# Shaping a nanobody against an Alcanivorax aldolase

A glutamate lay among the histidine-bearing strands of the target, 2,4-dihydroxyhept-2-ene-1,7-dioic acid aldolase from Alcanivorax, presenting a negative charge to a 122-residue nanobody.

Target sequence: MEHAHGFAATGQASLYLKKLCRHFSHKLETQFDDHNGVIRFPFGTCELSADEQALHLHCQAGSNDLERLREIIDSHLARFTTREPVTLRWH

Starting nanobody: QVQLQESGGGLVQAGGSLRLSCAAAGRTDSIYNMGWFRQAPGKEREFVGTMYWEGGPTYYADSVKGRFIISRDNAKNTVYLQMNSLKPEDTAVYYCAALVRNPELFRFEKYWGQGTQVTVSS

Predicted structure:
């Protein structure tokens, strides 16, 4: 298992957490509230944390799937932030 | 459970420096990151910076980048905030925060210290 860590400083952290989780809850096992979330993909997991000013993600997947997972998250977040661009920093 | 205790706050002249400490106690083996937030009177809490426990970059708010440095004592569960070139706008209560990962629940847990006052006078 490989790990990726996403970060954004944003006052809308909880909103973005809920939008991401709500989107995926239609097809994937997903649990979330205002501050925490987990999205279970067939090939990995994404755990999310939001407070007033920061959004944190912890993603796990096999070596061949981690970049795919990050790109799925980035592309979906981009849909929500057209008015206020927010880009996750990953490492 | 994790307990956080800040120290090192005080009064300092503009242009000066101050070093804050945050000691973590309790179940510290699951700390994911630690960092600093601040809250000035009448304003909402503001992100200052965060450091990942297992390596990685340290992230800073744009307002403090280049002036503030987060560091860690590897022998202790203690993080520091070195604040240089302080401005009156840096006046706030500074809070240490720890994000702890709970793998059994697939959840993060956020812990906060009680805060330490930093006052920067002109």
């Amino acid at each position: 298992m490989e790990h990726a860590h996403g970060f954004a400083a944003t006052g809308q952290a909880s909103l973005y957490l809920k939008k991401l989780c709500r989107h995926f809850s239609h097809k994937l096992e997903t649990q979330f509230d205002d501050h925490n979330g987990v999205i279970r993909f067939p090939f990995g997991t994404c755990e999310l944390s939001a407070d007033e000013q920061a959004l944190h993600l912890h993603c796990q997947a096999g070596s061949n799937d981690l970049e795919r997972l990050r790109e799925i998250i980035d592309s979906h977040l981009a849909r929500f932030t057209t008015r206020e661009p927010v880009t996750l920093r990953w490492h | 459970q994790v307990q956080l205790q800040e120290s090192g706050g005080g009064l300092v002249q503009a242009g000066g420096s101050l070093r804050l400490s945050c000691a973590a106690a309790g179940r510290t083996d699951s700390i994911y990151n630690m960092g600093w937030f601040r809250q000035a009177p009448g304003k909402e809490r503001e992100f200052v910076g965060t450091m990942y426990w297992e390596g990685g970059p340290t992230y800073y708010a744009d307002s403090v980048k280049g002036r503030f440095i987060i560091s860690r004592d590897n022998a202790k569960n203690t993080v520091y905030l070195q604040m240089n070139s302080l401005k009156p706008e840096d006046t706030a209560v500074y809070y240490c925060a720890a994000l702890v990962r709970n793998p059994e629940l697939f959840r993060f847990e956020k812990y906060w210290g009680q805060g330490t006052q930093v006052t920067v006078s002109s």

All structures and binding effects described here were computed, not measured. Numbering runs sequentially along each chain rather than following an antibody scheme.

## 1. Mutant p.Tyr59His

The p.Tyr59His mutant was predicted to underperform the starting design. In the binder's CDR2, Tyr59 had rested against target Phe7 and Arg89 and hydrogen-bonded to target His91. The shorter histidine kept the packing but lost the hydrogen bond, suggesting that tyrosine's reach mattered. The starting design remained the current lead.

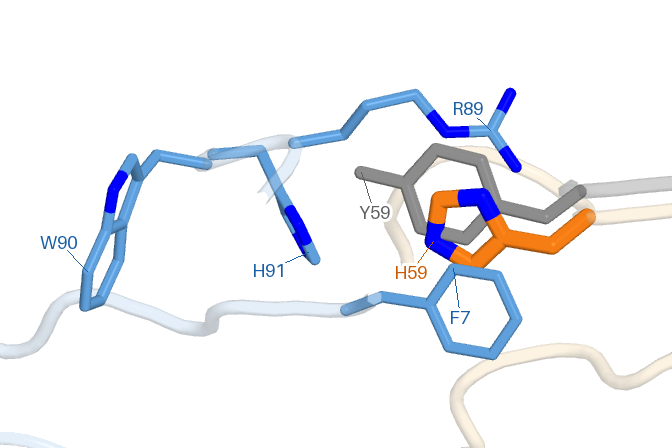
The p.Tyr59His site, with the old side chain in gray, the new one in orange, and target Phe7, Arg89, Trp90 and His91 in blue. The close-ups each come from a single predicted structure, whose polar contacts are dashed; a bond that most other predictions lack is treated as absent in the text.

## 2. Mutant p.Tyr52Ile

With p.Tyr52Ile, computed binding came out far weaker than for the current lead. The CDR2 tyrosine had lain against target His91, and a branched isoleucine may have been a poor substitute for its flat ring. The mutant could not be placed reliably on the target, so its contacts were unknown.

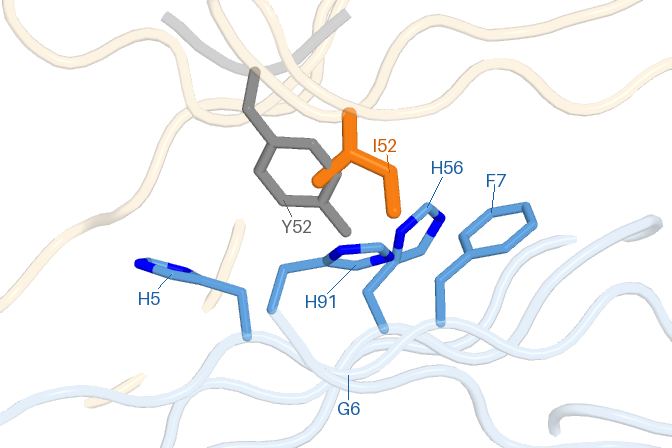
The p.Tyr52Ile site with target His5, Gly6, Phe7, His56 and His91.

## 3. Mutant p.Phe106Arg/p.Lys110Arg

In mutant p.Phe106Arg/p.Lys110Arg, predicted binding was greatly diminished. Within CDR3, Phe106 had covered target Val38, Arg40 and Glu47, while Lys110 had formed a salt bridge with target Asp51. No dependable binding geometry emerged. An arginine near target Arg40 might have been repelled, but the effects of the two mutations could not be separated.

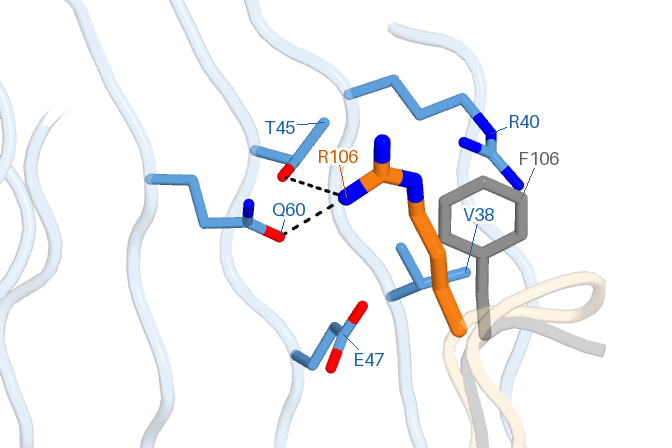
The p.Phe106Arg site with target Val38, Arg40, Thr45, Glu47 and Gln60.

## 4. Mutant p.Phe108Tyr

Modelled engagement of the target by the p.Phe108Tyr variant intensified. In CDR3, Phe108 had packed against target Glu47, Leu48 and Ser49, with its backbone hydrogen-bonded to target Asn36. Tyrosine kept all but the Leu48 contact and added hydrogen bonds to target Glu47 and His58.

The hydroxyl apparently suited these polar surroundings well enough to offset losses nearby: binder Arg101 gave up its hydrogen bond to target His58, and binder Phe106 left target Val38 and Arg40. This mutant became the current lead.

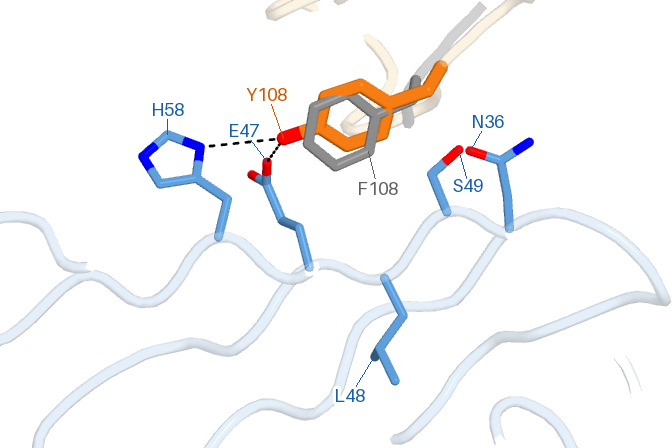
The p.Phe108Tyr site with target Asn36, Glu47, Leu48, Ser49 and His58.

## 5. Mutant p.Lys110Leu

According to the model, p.Lys110Leu probably lowered affinity, and by a wide margin. Leucine could not reproduce the salt bridge from CDR3 Lys110 to target Asp51, and the mutant yielded no trustworthy complex. A hydrocarbon side chain presumably left that carboxylate without a suitable partner.

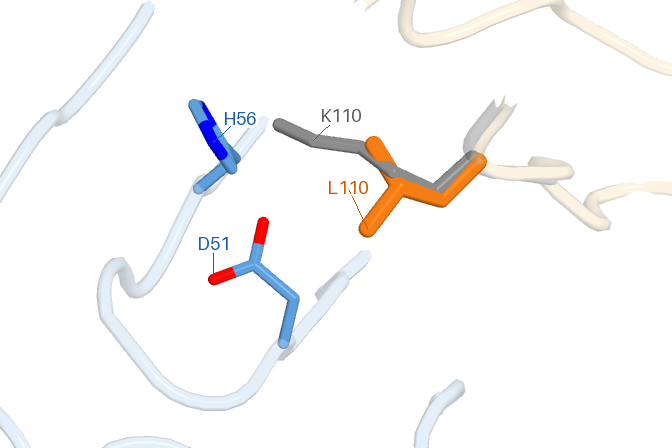
The p.Lys110Leu variant laid onto the earlier design's pose, with target Asp51 and His56.

## 6. Mutant p.Tyr59Glu/p.Arg101His

The p.Tyr59Glu/p.Arg101His pair fell far short of the current lead in the predictions. Binder Tyr59 had contacted target Phe7, Arg89 and His91, while CDR3 Arg101 had paired with target Glu47 and leaned on His58. One mutation removed an aromatic ring, and the other replaced a long cation with a shorter, mostly neutral residue. Either could have hurt, and the mutant's placement was too uncertain to interpret.

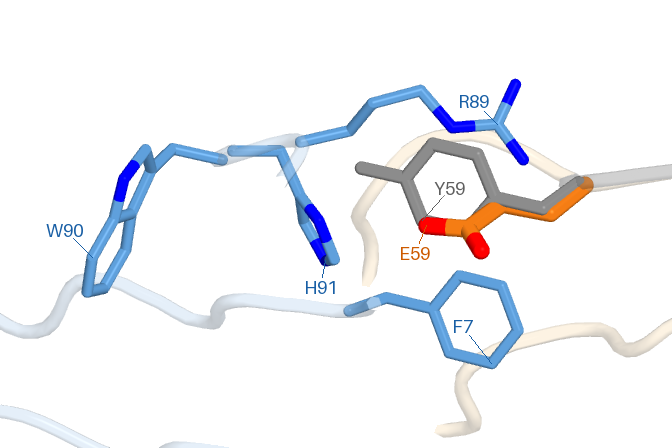
The p.Tyr59Glu site, with the variant laid onto the earlier design's pose beside target Phe7, Arg89, Trp90 and His91.

## 7. Mutant p.Phe106Leu/p.Tyr108Arg

With p.Phe106Leu/p.Tyr108Arg, predicted binding came out much weaker. Both original CDR3 rings had touched target Glu47, and Tyr108 had also hydrogen-bonded to it and to target His58. Although arginine might seem a natural partner for glutamate, no convincing complex was found. This mutant alone could not show which mutation was responsible.

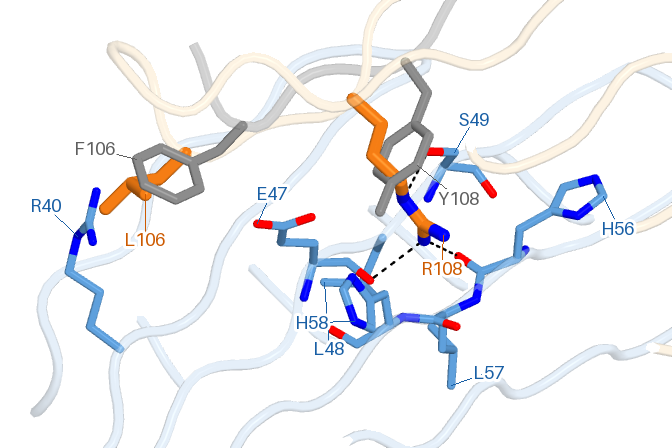
The p.Phe106Leu/p.Tyr108Arg sites with target residues including Arg40, Glu47, Ser49 and His58.

## 8. Mutant p.Phe106Leu

In mutant p.Phe106Leu, computed binding was enhanced. Binder Phe106 had been touching only target Glu47, whereas leucine also reached target Val38. The smaller aliphatic side chain perhaps fitted better beside binder Tyr108. The result also pointed to p.Tyr108Arg as the likely source of the preceding loss. This mutant, carrying Leu106 and Tyr108, became the current lead.

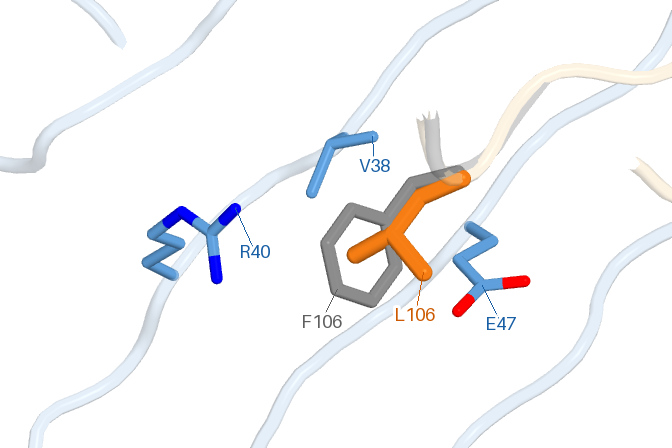
The p.Phe106Leu site with target Val38, Arg40 and Glu47.

## 9. Mutant p.Asn33Thr/p.Pro57Val

Predicted engagement by the p.Asn33Thr/p.Pro57Val variant strengthened. In CDR1, Asn33 had hydrogen-bonded to target His56, which threonine only grazed. In CDR2, valine lay against target His91 as proline had.

The new contacts appeared at binder Tyr52, which gained a hydrogen bond to the backbone of target Gly6 and packing against Phe7. The mutations may have let this tyrosine settle more closely, although neither could be credited separately. Both were carried forward into the current lead.

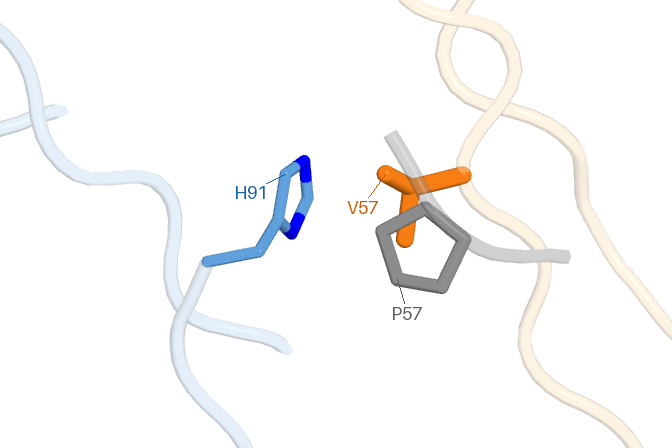
The p.Pro57Val site with target His91.

## 10. Mutant p.Tyr108Gly

The model indicated that p.Tyr108Gly probably cut affinity sharply. Binder Tyr108 had engaged target Asn36, Glu47, Ser49 and His58. Without its side chain the nanobody shifted, and glycine instead made a backbone-to-backbone hydrogen bond with target His26. Binder Tyr32 and Arg101 came away from target His58, and binder Leu106 from target Val38, suggesting that the ring had helped position the wider interface.

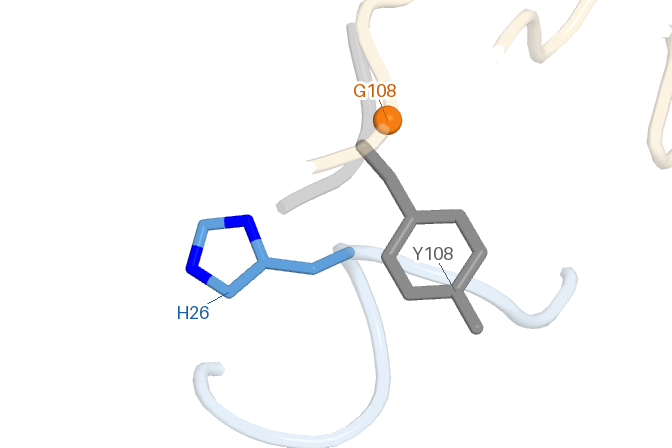
The p.Tyr108Gly site with target His26, the old binder laid onto the new pose.

## 11. Mutant p.Tyr108Phe

The reversion p.Tyr108Phe was computed to underperform the current lead. Phenylalanine preserved the backbone bond to target Asn36 and packed against Glu47, Leu48 and Ser49, but the hydroxyl's bonds to Glu47 and His58 vanished. Binder Arg101 regained its hydrogen bond to target His58, and binder Leu99 met target Ser49, evidently without making up the difference. The hydroxyl was thus favored in two sequence backgrounds.

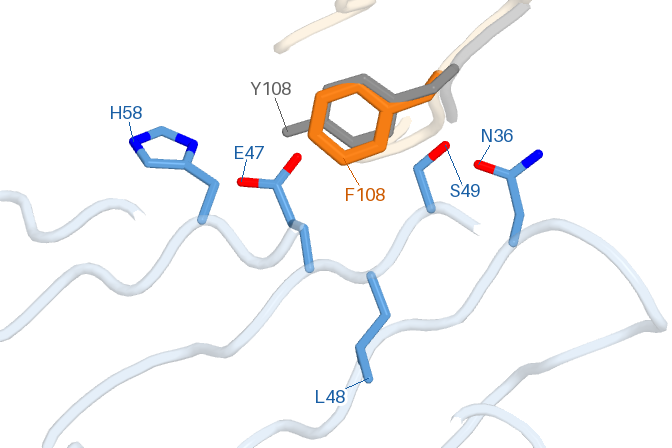
The p.Tyr108Phe site with target Asn36, Glu47, Leu48, Ser49 and His58.

## 12. Mutant p.Tyr52Thr

With p.Tyr52Thr, modelled binding came out far below that of the current lead. Binder Tyr52 had by then nestled among target His5, Phe7 and His91, hydrogen-bonding to His56 and the Gly6 backbone. Threonine made no lasting contact, and binder Tyr59 lost its hydrogen bond to target His91. Together with the isoleucine result, this implied that short branched residues could not replace the long aromatic side chain, even when they carried a hydroxyl.

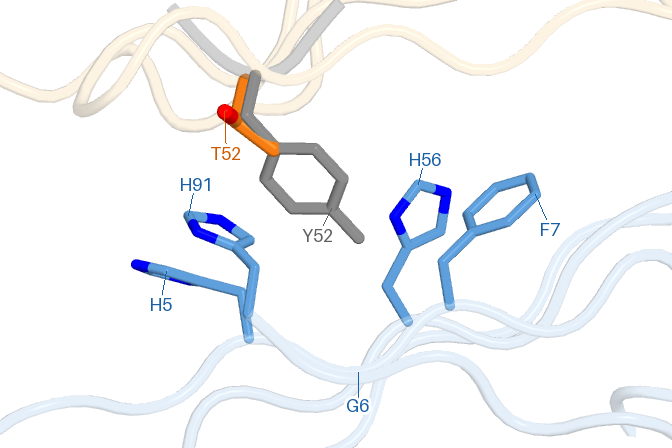
The p.Tyr52Thr site with target His5, Gly6, Phe7, His56 and His91.

## 13. Mutant p.Arg101Tyr

In mutant p.Arg101Tyr, expected binding was severely diminished. Binder Arg101 had formed a salt bridge with target Glu47 and rested on His58, whereas the neutral tyrosine merely brushed Glu47. Binder Tyr32 also lost its packing against target His58, as did binder Leu106 against target Val38 and Glu47. The charge pair may therefore have steadied neighboring contacts.

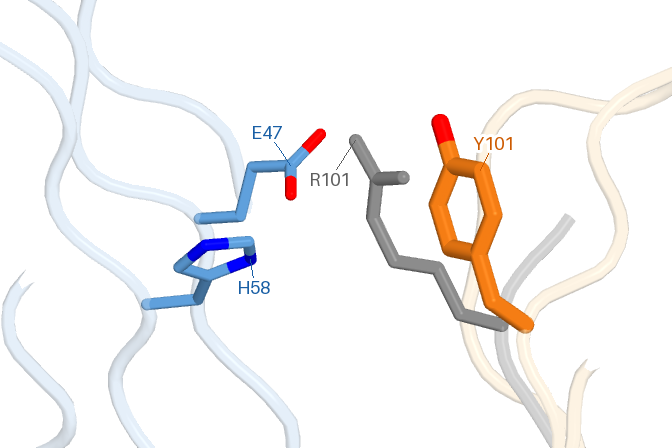
The p.Arg101Tyr site with target Glu47 and His58.

## 14. Mutant p.Tyr32Leu/p.Thr33Tyr

Computed engagement by the p.Tyr32Leu/p.Thr33Tyr variant waned steeply. In CDR1, Tyr32 had hydrogen-bonded to target His5 and packed against His5 and His58, while Thr33 had scarcely reached target His56. The mutant had no reliable orientation on the target. Loss of the tyrosine at binder position 32 and crowding at position 33 were both plausible causes.

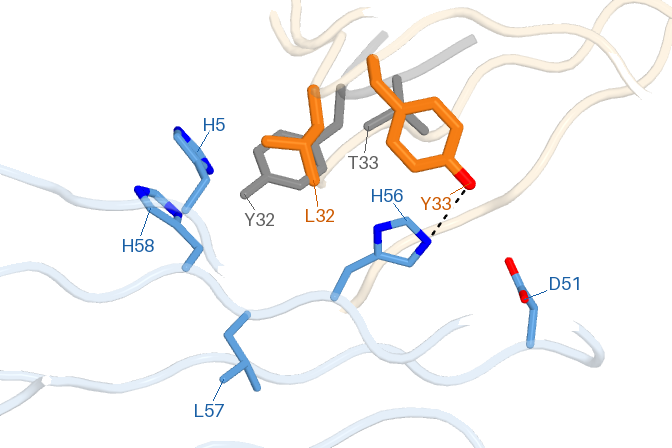
The p.Tyr32Leu/p.Thr33Tyr sites with target His5, Asp51, His56, Leu57 and His58.

## 15. Mutant p.Tyr59Thr

By the model's estimate, p.Tyr59Thr probably lowered affinity. Threonine still touched target Phe7 but lost the tyrosine's contacts with target Arg89 and His91, and binder Tyr52 lost its bond to target Gly6. Target Arg89 found new partners in binder Asp62 and the Tyr60 backbone, which apparently did not compensate. Like histidine earlier, threonine lacked the hydrogen bond to target His91.

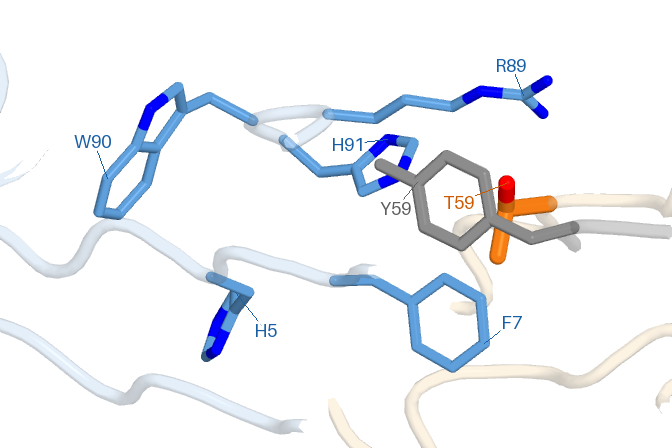
The p.Tyr59Thr site with target His5, Phe7, Arg89, Trp90 and His91.

## 16. Mutant p.Arg101Leu/p.Tyr108Phe

The p.Arg101Leu/p.Tyr108Phe pair was predicted to trail the current lead by a large margin. Both new CDR3 residues packed against target His58, but the salt bridge to target Glu47 and the tyrosine's side-chain hydrogen bonds were gone. Binder Tyr52 also withdrew from target Gly6 and Phe7. Because p.Tyr108Phe alone had cost less, removing the arginine probably deepened the loss.

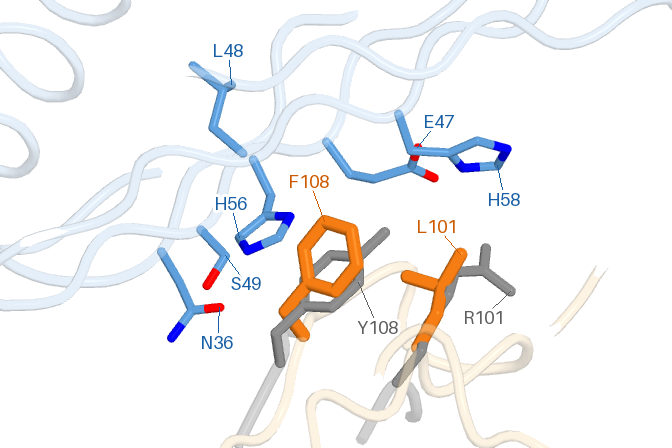
The p.Arg101Leu/p.Tyr108Phe sites with target residues including Asn36, Glu47, Ser49 and His58.

## The final design and the target's preferences

The best design was mutant 9, which carried p.Asn33Thr/p.Pro57Val/p.Phe106Leu/p.Phe108Tyr. It was predicted to bind far better than the starting nanobody, and its interface was modelled with confidence.

Final sequence: QVQLQESGGGLVQAGGSLRLSCAAAGRTDSIYTMGWFRQAPGKEREFVGTMYWEGGVTYYADSVKGRFIISRDNAKNTVYLQMNSLKPEDTAVYYCAALVRNPELLRYEKYWGQGTQVTVSS

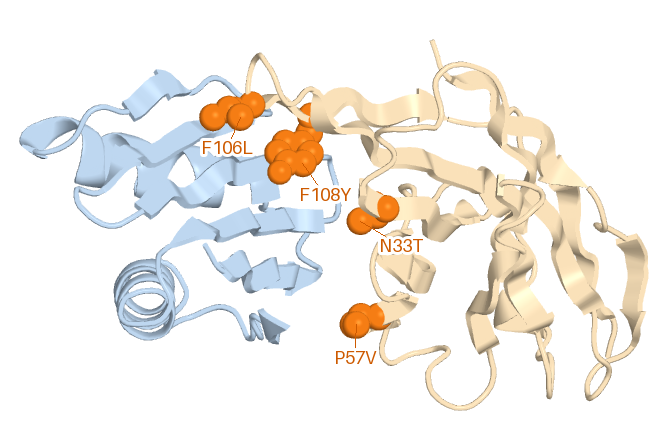
The whole final complex, with the target in pale blue, the binder in pale orange and the side chains that differ from the start as orange spheres.

The predictions favored a CDR3 that complemented the target's acidic residues, with Arg101 facing target Glu47 and Lys110 facing target Asp51. They preferred tyrosine at binder position 108, where it combined ring packing with hydrogen bonds to target Glu47 and His58. Alongside it, leucine suited position 106 better than phenylalanine did.

Around target Phe7 and His91, the predictions favored tyrosines at binder positions 52 and 59, with Thr33 and Val57 supported only as a pair. Binder Tyr32 against target His5, and binder Arg107 against target Asp33, also belonged to the interface, although neither was tested alone.

The changes to avoid, on this computed evidence, were shortening the tyrosines at binder positions 52, 59 and 108, removing the hydroxyl at 108, and neutralizing positions 101 or 110. Introducing new arginines into CDR3 also fared poorly, though it was tried only in double mutants.